Substitutions in a minibinder against an importin subunit beta-3-like protein

The site on this importin subunit beta-3-like protein from Pentapetalae poses a mixed chemical problem: a binder must cover leucines, isoleucines and alanines on a largely helical surface while accommodating the acidic and polar side chains among them. All structures and binding outcomes here are computed predictions, and none has been measured.

Target sequence: MVLGSFQDPHPRVRWEAINAIGQLSTDLGPDLQLQYHQRVLPALANAMDDFQNPRVQAHAASAVLNFSENCTPDILTPYMDGVVRKLLILLQNGKQLVQEGALTALASIADSSQVPPQLNLCDHIILL

Starting binder sequence: NSESEEEEEEEEEEKLREVLKIFIKVAKNFVKDHNDEESFEIIKEIEDTLDDLTEEEAKRNIQIVFRLVARVHRKKRRR

The two are predicted to dock like this:
Amino acid sequence: MVLGSFQDPHPRVRWEAINAIGQLSTDLGPDLQLQYHQRVLPALANAMDDFQNPRVQAHAASAVLNFSENCTPDILTPYMDGVVRKLLILLQNGKQLVQEGALTALASIADSSQVPPQLNLCDHIILL
Amino acid sequence: NSESEEEEEEEEEEKLREVLKIFIKVAKNFVKDHNDEESFEIIKEIEDTLDDLTEEEAKRNIQIVFRLVARVHRKKRRR
């Protein structure tokens, strides 16, 4: 339902829907993450590619943060390379709002991956 | 020449440090905007010493920055 609005032609509808997923990730996690990670994480990653709409990008990064807080490392690991790569691009090339979203999302992802310590964020940066 | 392989390795390390400097700078501004003086001082010290750190030391210091950012974010998502 909310995921369908990620493709709305209006950017405001898109970032409102993204923000709603972020809020639901907090309110309904961890069950939401378990059931929907295969749809939510790719959709948020695609939203971060919207360089014409920094507010979409910023909300997508914030939603990644909220979604990942309730993910186990098993859920996050398959998405790590793609998500980290996009967040680093936003950190380097985004406006301040987008940079702050990317910063906080990267920090949250690093904290969530403590159980498998070999998934060090710095190692992902080097590989990139 | 075989020296070009050493230059590529140095360029990769230099690229890593450039990315880390960007991350640290954004983090410093973020905690400053949220009035966390303690976190700001710690991040500023890490920023000032980064070029003198080994890669292992840089990795340990950036994890501190990650934790400070996460802490500040949890306290103050919005005013």
């Amino acid at each position: 339902m909310v995921l369908g609005s990620f493709q709305d032609p209006h950017p405001r509808v898109r970032w409102e829907a993204i923000n709603a997923i972020g809020q639901l990730s907090t309110d309904l996690g961890p069950d939401l993450q378990l059931q929907y990670h295969q749809r939510v994480l790719p959709a948020l990653a695609n939203a971060m590619d919207d360089f014409q709409n920094p507010r979409v990008q910023a909300h997508a990064a914030s939603a990644v943060l909220n979604f990942s807080e309730n993910c186990t490392p098993d859920i996050l690991t398959p998405y790590m390379d793609g998500v980290v790569r996009k967040l680093l691009i936003l950190l380097q090339n985004g406006k301040q709002l987008v940079q702050e979203g990317a910063l906080t999302a990267l920090a949250s992802i690093a904290d969530s991956s403590q159980v498998p310590p070999q998934l060090n964020l710095c190692d992902h940066i080097i590989l990139l | 020449n075989s020296e070009s392989e050493e230059e590529e390795e140095e360029e990769e390390e230099e690229k890593l440090r450039e990315v880390l400097k960007i991350f640290i700078k954004v983090a410093k501004n973020f905690v400053k905007d949220h009035n966390d003086e303690e976190s700001f001082e710690i991040i500023k010290e890490i920023e000032d010493t980064l070029d003198d750190l080994t890669e292992e030391e840089a990795k340990r210091n950036i994890q501190i920055v990650f934790r400070l950012v996460a802490r500040v974010h949890r306290k103050k998502r919005r005013r």

The binder meets the target through helices 1 and 3. Substitutions always refer to the binder. Each variant is made from and compared with the reference, the best design so far, and its substitutions are kept only where stated.

The first variant combines F30A, Q63E, F66L and V69A, and we call it neutral for predicted binding. A30 keeps target E100 but loses L103 and T104, while A69 keeps only target L103. L66 trades target A110 and L121 for L103, and position 63 stays peripheral. The lost packing has no evident net cost, which the contacts do not explain.

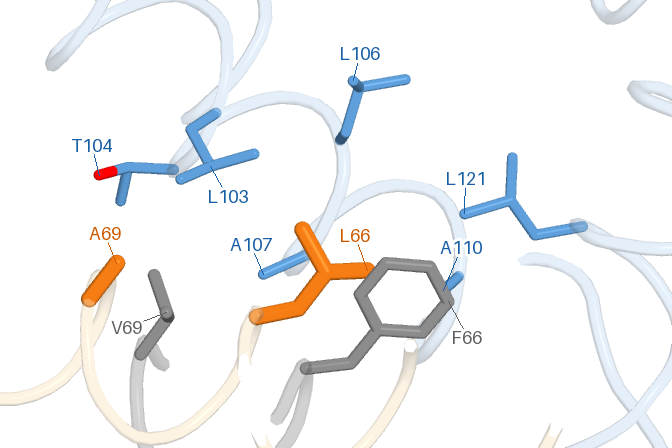
F66L and V69A near target L103, T104 and A107, with old side chains gray, new ones orange and target residues blue. Each close-up shows one of several predicted models, with close polar atoms joined by dashes; the discussion ignores those that don't recur across predictions.

I22Y, F23Y and R77N together give a predicted impairment. Y22 exchanges packing on target L91 for a hydrogen bond to Q99, and Y23 shifts from target L103 and L106 toward L88, Q92 and I125. N77 loses the salt bridge to target E69. The bulky, partly polar tyrosines may fit poorly here, although no substitution is isolated.

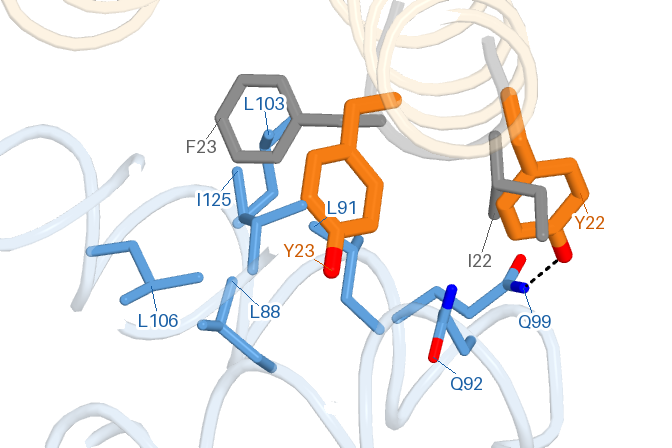
F23Y and I22Y with target L88, L91, Q92, Q99 and L103.

The F23I variant is predicted to bind more strongly than the reference. I23 retains target L91 but gives up L103 and L106. Nearby, binder K15 gains a hydrogen bond to target Q92 and packing against I125, and binder V19 also reaches Q92. A smaller aliphatic side chain may let helix 1 settle more comfortably. This variant becomes the reference.

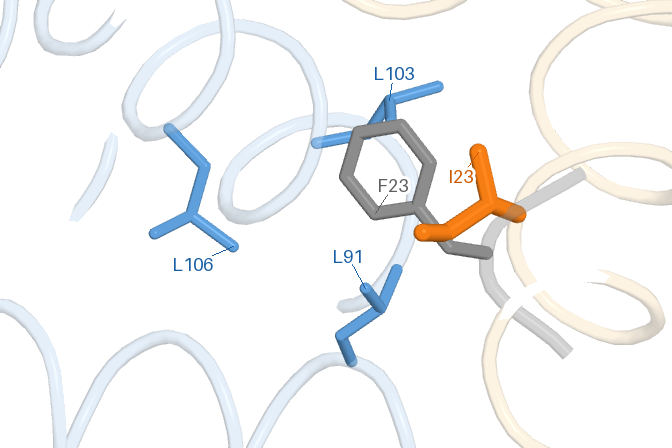
F23I beside target L91, L103 and L106.

R77E counts as neutral for predicted binding. The arginine's hydrogen bond to target T26 and salt bridge with E69 disappear, and glutamate finds no lasting partner, suggesting that these polar contacts contribute little.

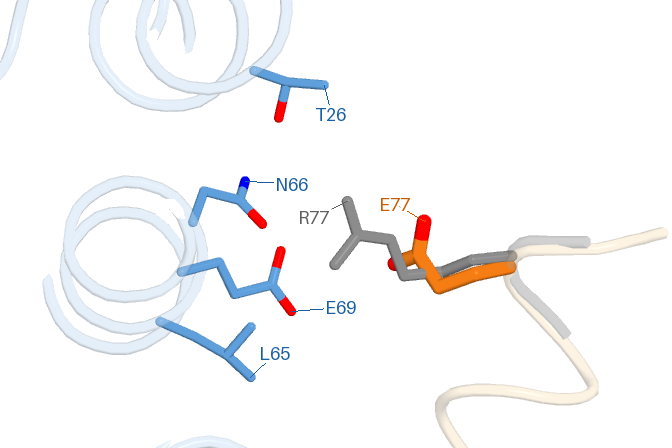
R77E with target T26, L65, N66 and E69.

For L16F, I23V and A70L, the prediction is a probable tie. F16 covers target C122, I125 and I126 as leucine does, and V23 still meets target L91. L70 adds target S108 to A107 and D111, while binder K15 loses its hydrogen bond to Q92. These hydrophobic exchanges may be individually harmless or may offset one another.

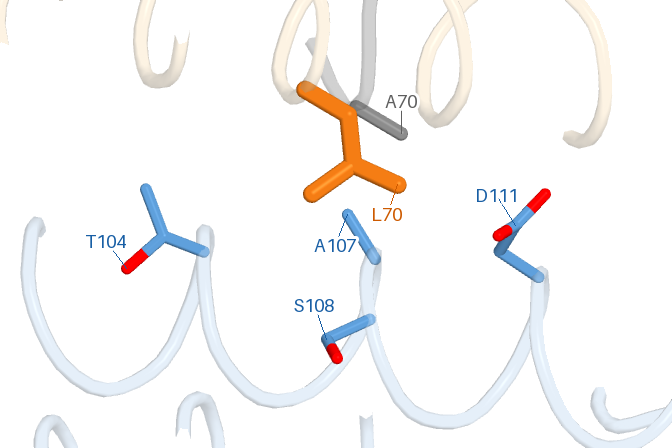
A70L near target A107, S108 and D111.

With H34Y, F66L and A70L, modelled binding appears stronger than in the reference. Position 34 makes no sustained contact before or after. Binder F66 spans target L103, L106, A107, A110 and L121, whereas L66 keeps only A107. L70 places a larger side chain against target A107 and D111, and binder K15 leaves target Q92, gaining a hydrogen bond to the L128 backbone. Each leucine has appeared in a neutral variant, so they may work as a pair around the small A107, though Y34 could contribute. All three substitutions are carried forward.

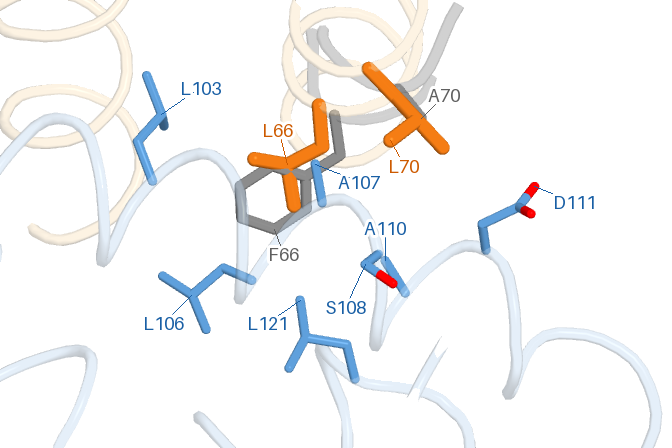
F66L and A70L with target L103, A107, A110, D111 and L121.

We rate E55S neutral for predicted binding. The glutamate only grazes target I126, so serine's lack of a stable contact presumably sacrifices little.

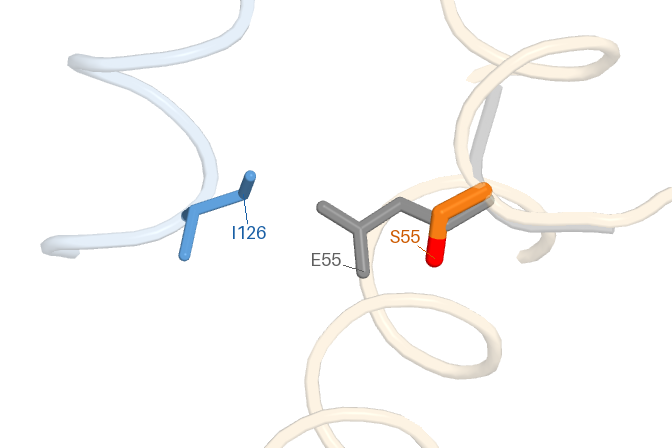
E55S near target I126.

F30Y, K59F and R77M bring a probable impairment of computed binding. Y30 loses target L103, and M77 has no regular partner. F59 rests against target C122 and I126 but cannot replace the lysine's salt bridge with D123. Leaving that acid unpaired is one plausible cost, alongside lost packing by binder E12, K15 and L16.

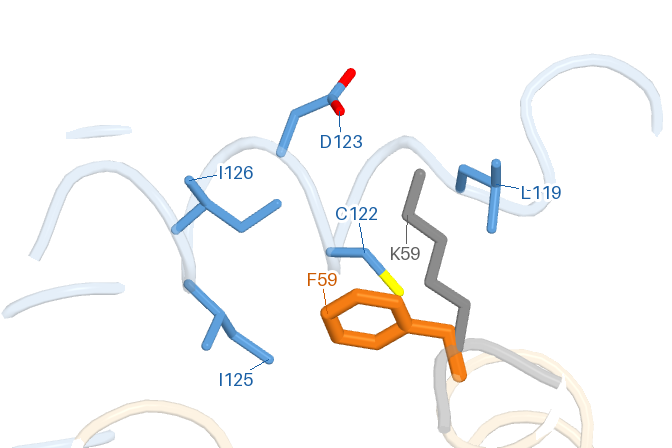
K59F beside target C122, D123 and I126.

The variant with I62V, R67Q, L70N and R77A is expected to bind far less strongly than the reference. The shorter V62 loses target C122, and the polar N70 only brushes target A107 and D111. The salt bridge from binder K59 to target D123 also disappears. Positions 67 and 77 have little contact to lose, making the other two substitutions the likelier causes.

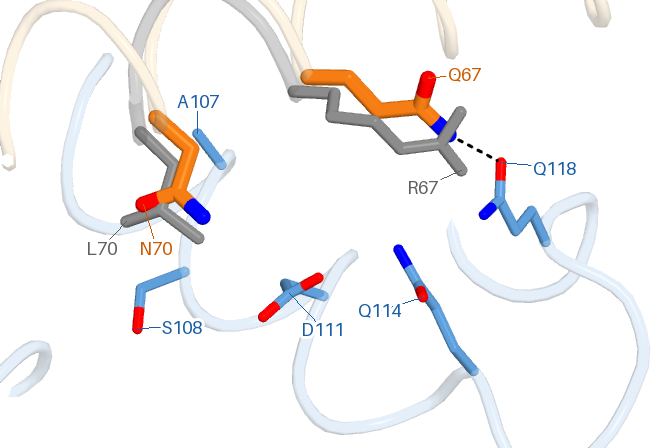
L70N and R67Q with target A107, D111 and Q114.

A27F, F30Y and R77D are jointly neutral in the prediction. Y30 again loses target L103, but F27 and binder I23 now lie against it, possibly compensating. D77 makes no persistent contact.

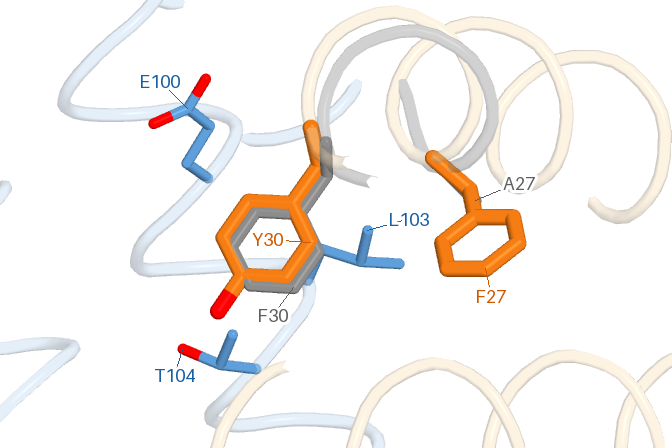
F30Y and A27F beside target E100, L103 and T104.

E55D alone gives a predicted impairment. Aspartate loses the faint contact with target I126, but so does the tolerated serine, so that cannot explain the result. The cost may be indirect: binder K59 loses its salt bridge to target D123, and binder I62 and K15 lose packing on target C122 and I126, respectively.

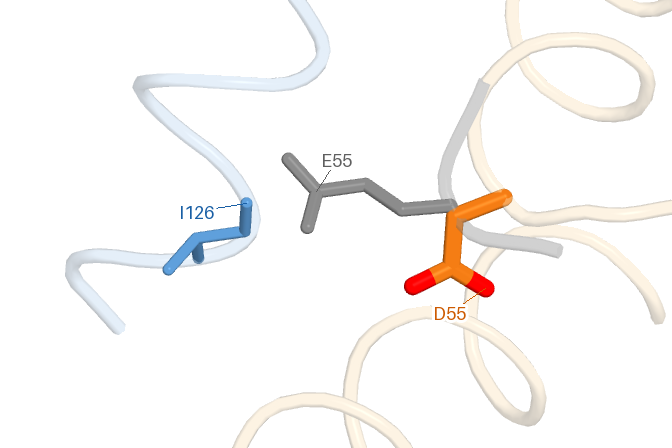
E55D near target I126.

With E12Q, E55D and L66K, modelled binding seems far weaker than in the reference. Q12 retains target I126, and K66 keeps target A107 while adding a salt bridge to D111. That pairing may not repay the cost of putting a charge in a hydrophobic position. However, E55D is unfavorable by itself, and binder K59 again parts from target D123, so the lysine's share is uncertain.

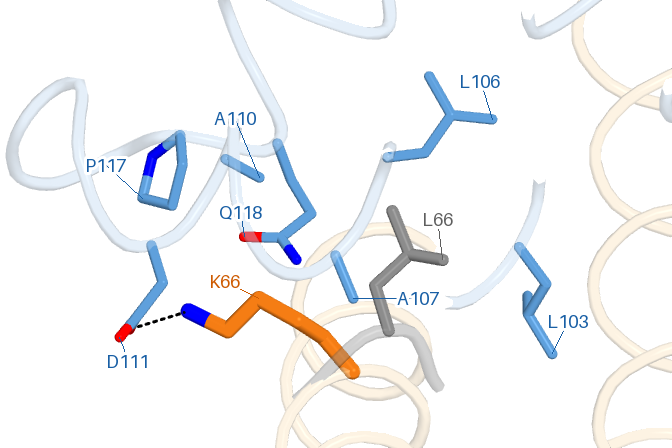
L66K with target L103, A107, A110 and D111.

We class K15A, V19K, L66I and R77L as a large loss for predicted binding. A15 forfeits the lysine's packing and its hydrogen bonds to the backbone of target I126 and L128. K19 gains a hydrogen bond to the target I125 backbone, I66 adds target L121, and L77 stays unengaged. A looser hold on the target's C-terminal segment is plausible, since binder E12 and L16 also lose contacts there.

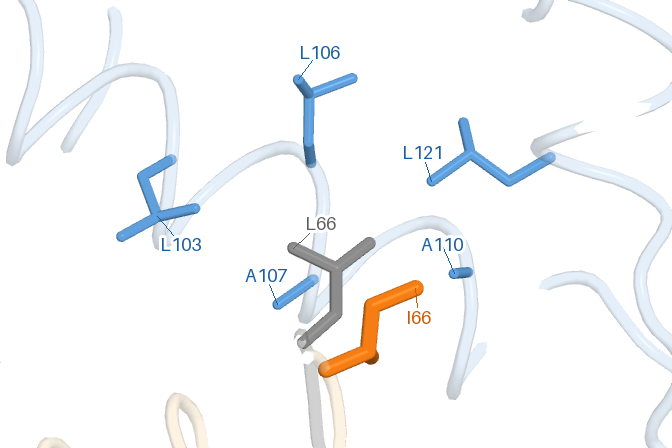
L66I near target A107, A110 and L121.

For K15L, E55R and I62L, the computed outcome is a probable impairment. L62 preserves contact with target C122, and R55 only skims target D123 and I126. L15 makes marginal contact and has no amino group to offer the target backbone, which again suggests a role for K15 without isolating it.

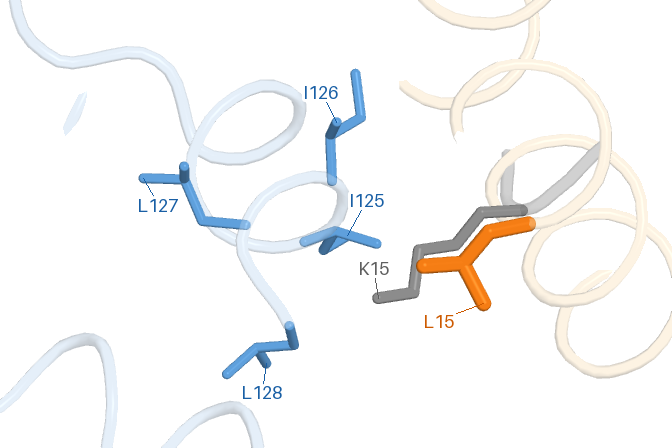
K15L with target I125, I126, L127 and L128.

The variant with E12R, I22L, A27V and Q63R is predicted to bind about as strongly as the reference. R12 keeps target I126, and L22 keeps target L91 and Q92. V27 and R63 gain packing on target L103 and L119, respectively, perhaps offset by losses such as the salt bridge between binder R74 and target D111.

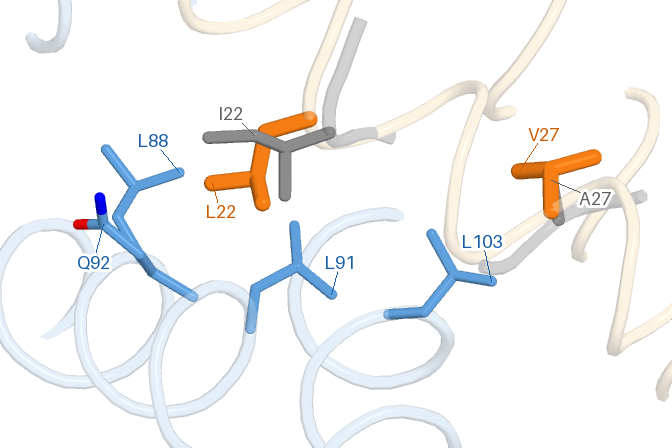
I22L and A27V beside target L91, Q92 and L103.

We call I23L neutral for modelled binding. Leucine rests on target L91, which isoleucine only grazes in this reference, and binder A27 gains target L103. The position appears to accept several aliphatic shapes.

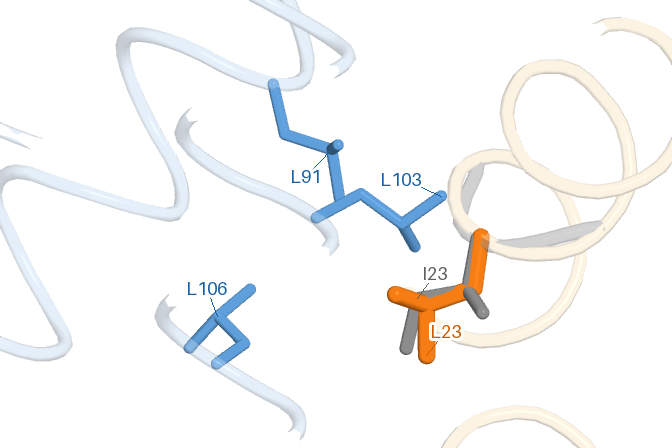
I23L with target L91, L103 and L106.

E12A, D33K, R67K and R78A together give a predicted improvement. Binder D33 sits near the similarly charged target E100, whereas K33 forms a salt bridge with it. A12 still meets target I126, K67 remains marginal at target Q114, and position 78 has no stable contact. Turning repulsion into attraction is the likeliest explanation, although D33K is not tested alone. All four substitutions are kept.

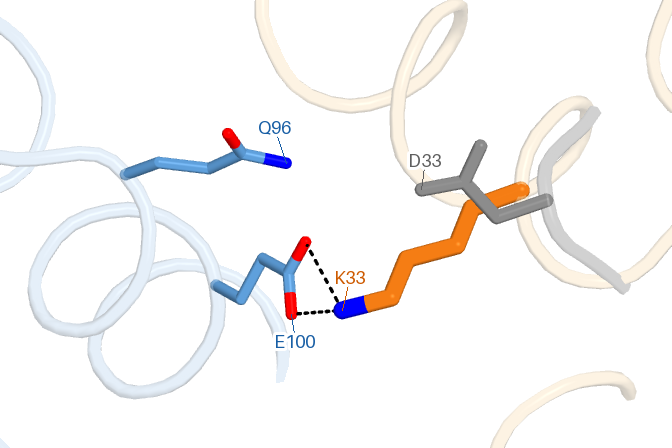
D33K near target Q96 and E100.

This last variant is the best overall and is predicted to bind far better than the start, with a confidently modelled interface. It carries E12A, F23I, D33K, H34Y, F66L, R67K, A70L and R78A.

Final binder sequence: NSESEEEEEEEAEEKLREVLKIIIKVAKNFVKKYNDEESFEIIKEIEDTLDDLTEEEAKRNIQIVLKLVLRVHRKKRAR

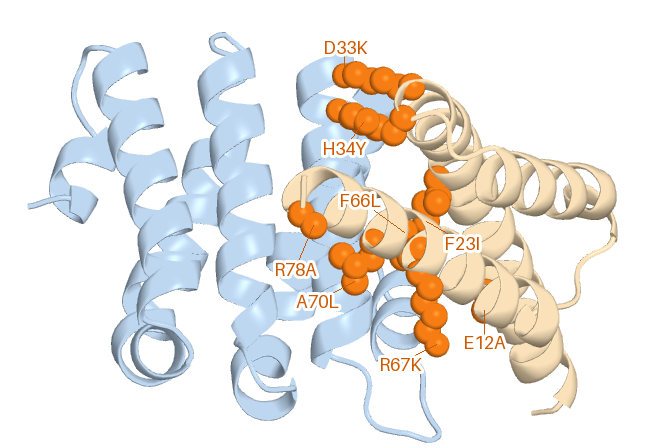
The final complex, with the target pale blue, the binder pale orange and side chains that differ from the start as orange spheres.

The predictions favor a hydrophobic binder face with complementary charges around it. On helix 1, L16 and V19 cover the region around target I125, while I22, I23, V26, A27 and F30 cover the patch around target L91 and L103. Position 23 does better with a medium-sized aliphatic side chain than an aromatic one. On helix 3, I62 meets target C122, and L66, V69 and L70 surround target A107. Lysines appear suited to binder position 15, beside the target's C-terminal segment, and to positions 33 and 59, opposite target E100 and D123. The salt bridge at binder position 77 seems dispensable.

The predictions disfavor aspartate at binder position 55. Less certainly, because the evidence comes from combined substitutions, they also disfavor paired tyrosines at 22 and 23, polar or charged residues at 66 and 70, shortening I62, and removing K15 or K59.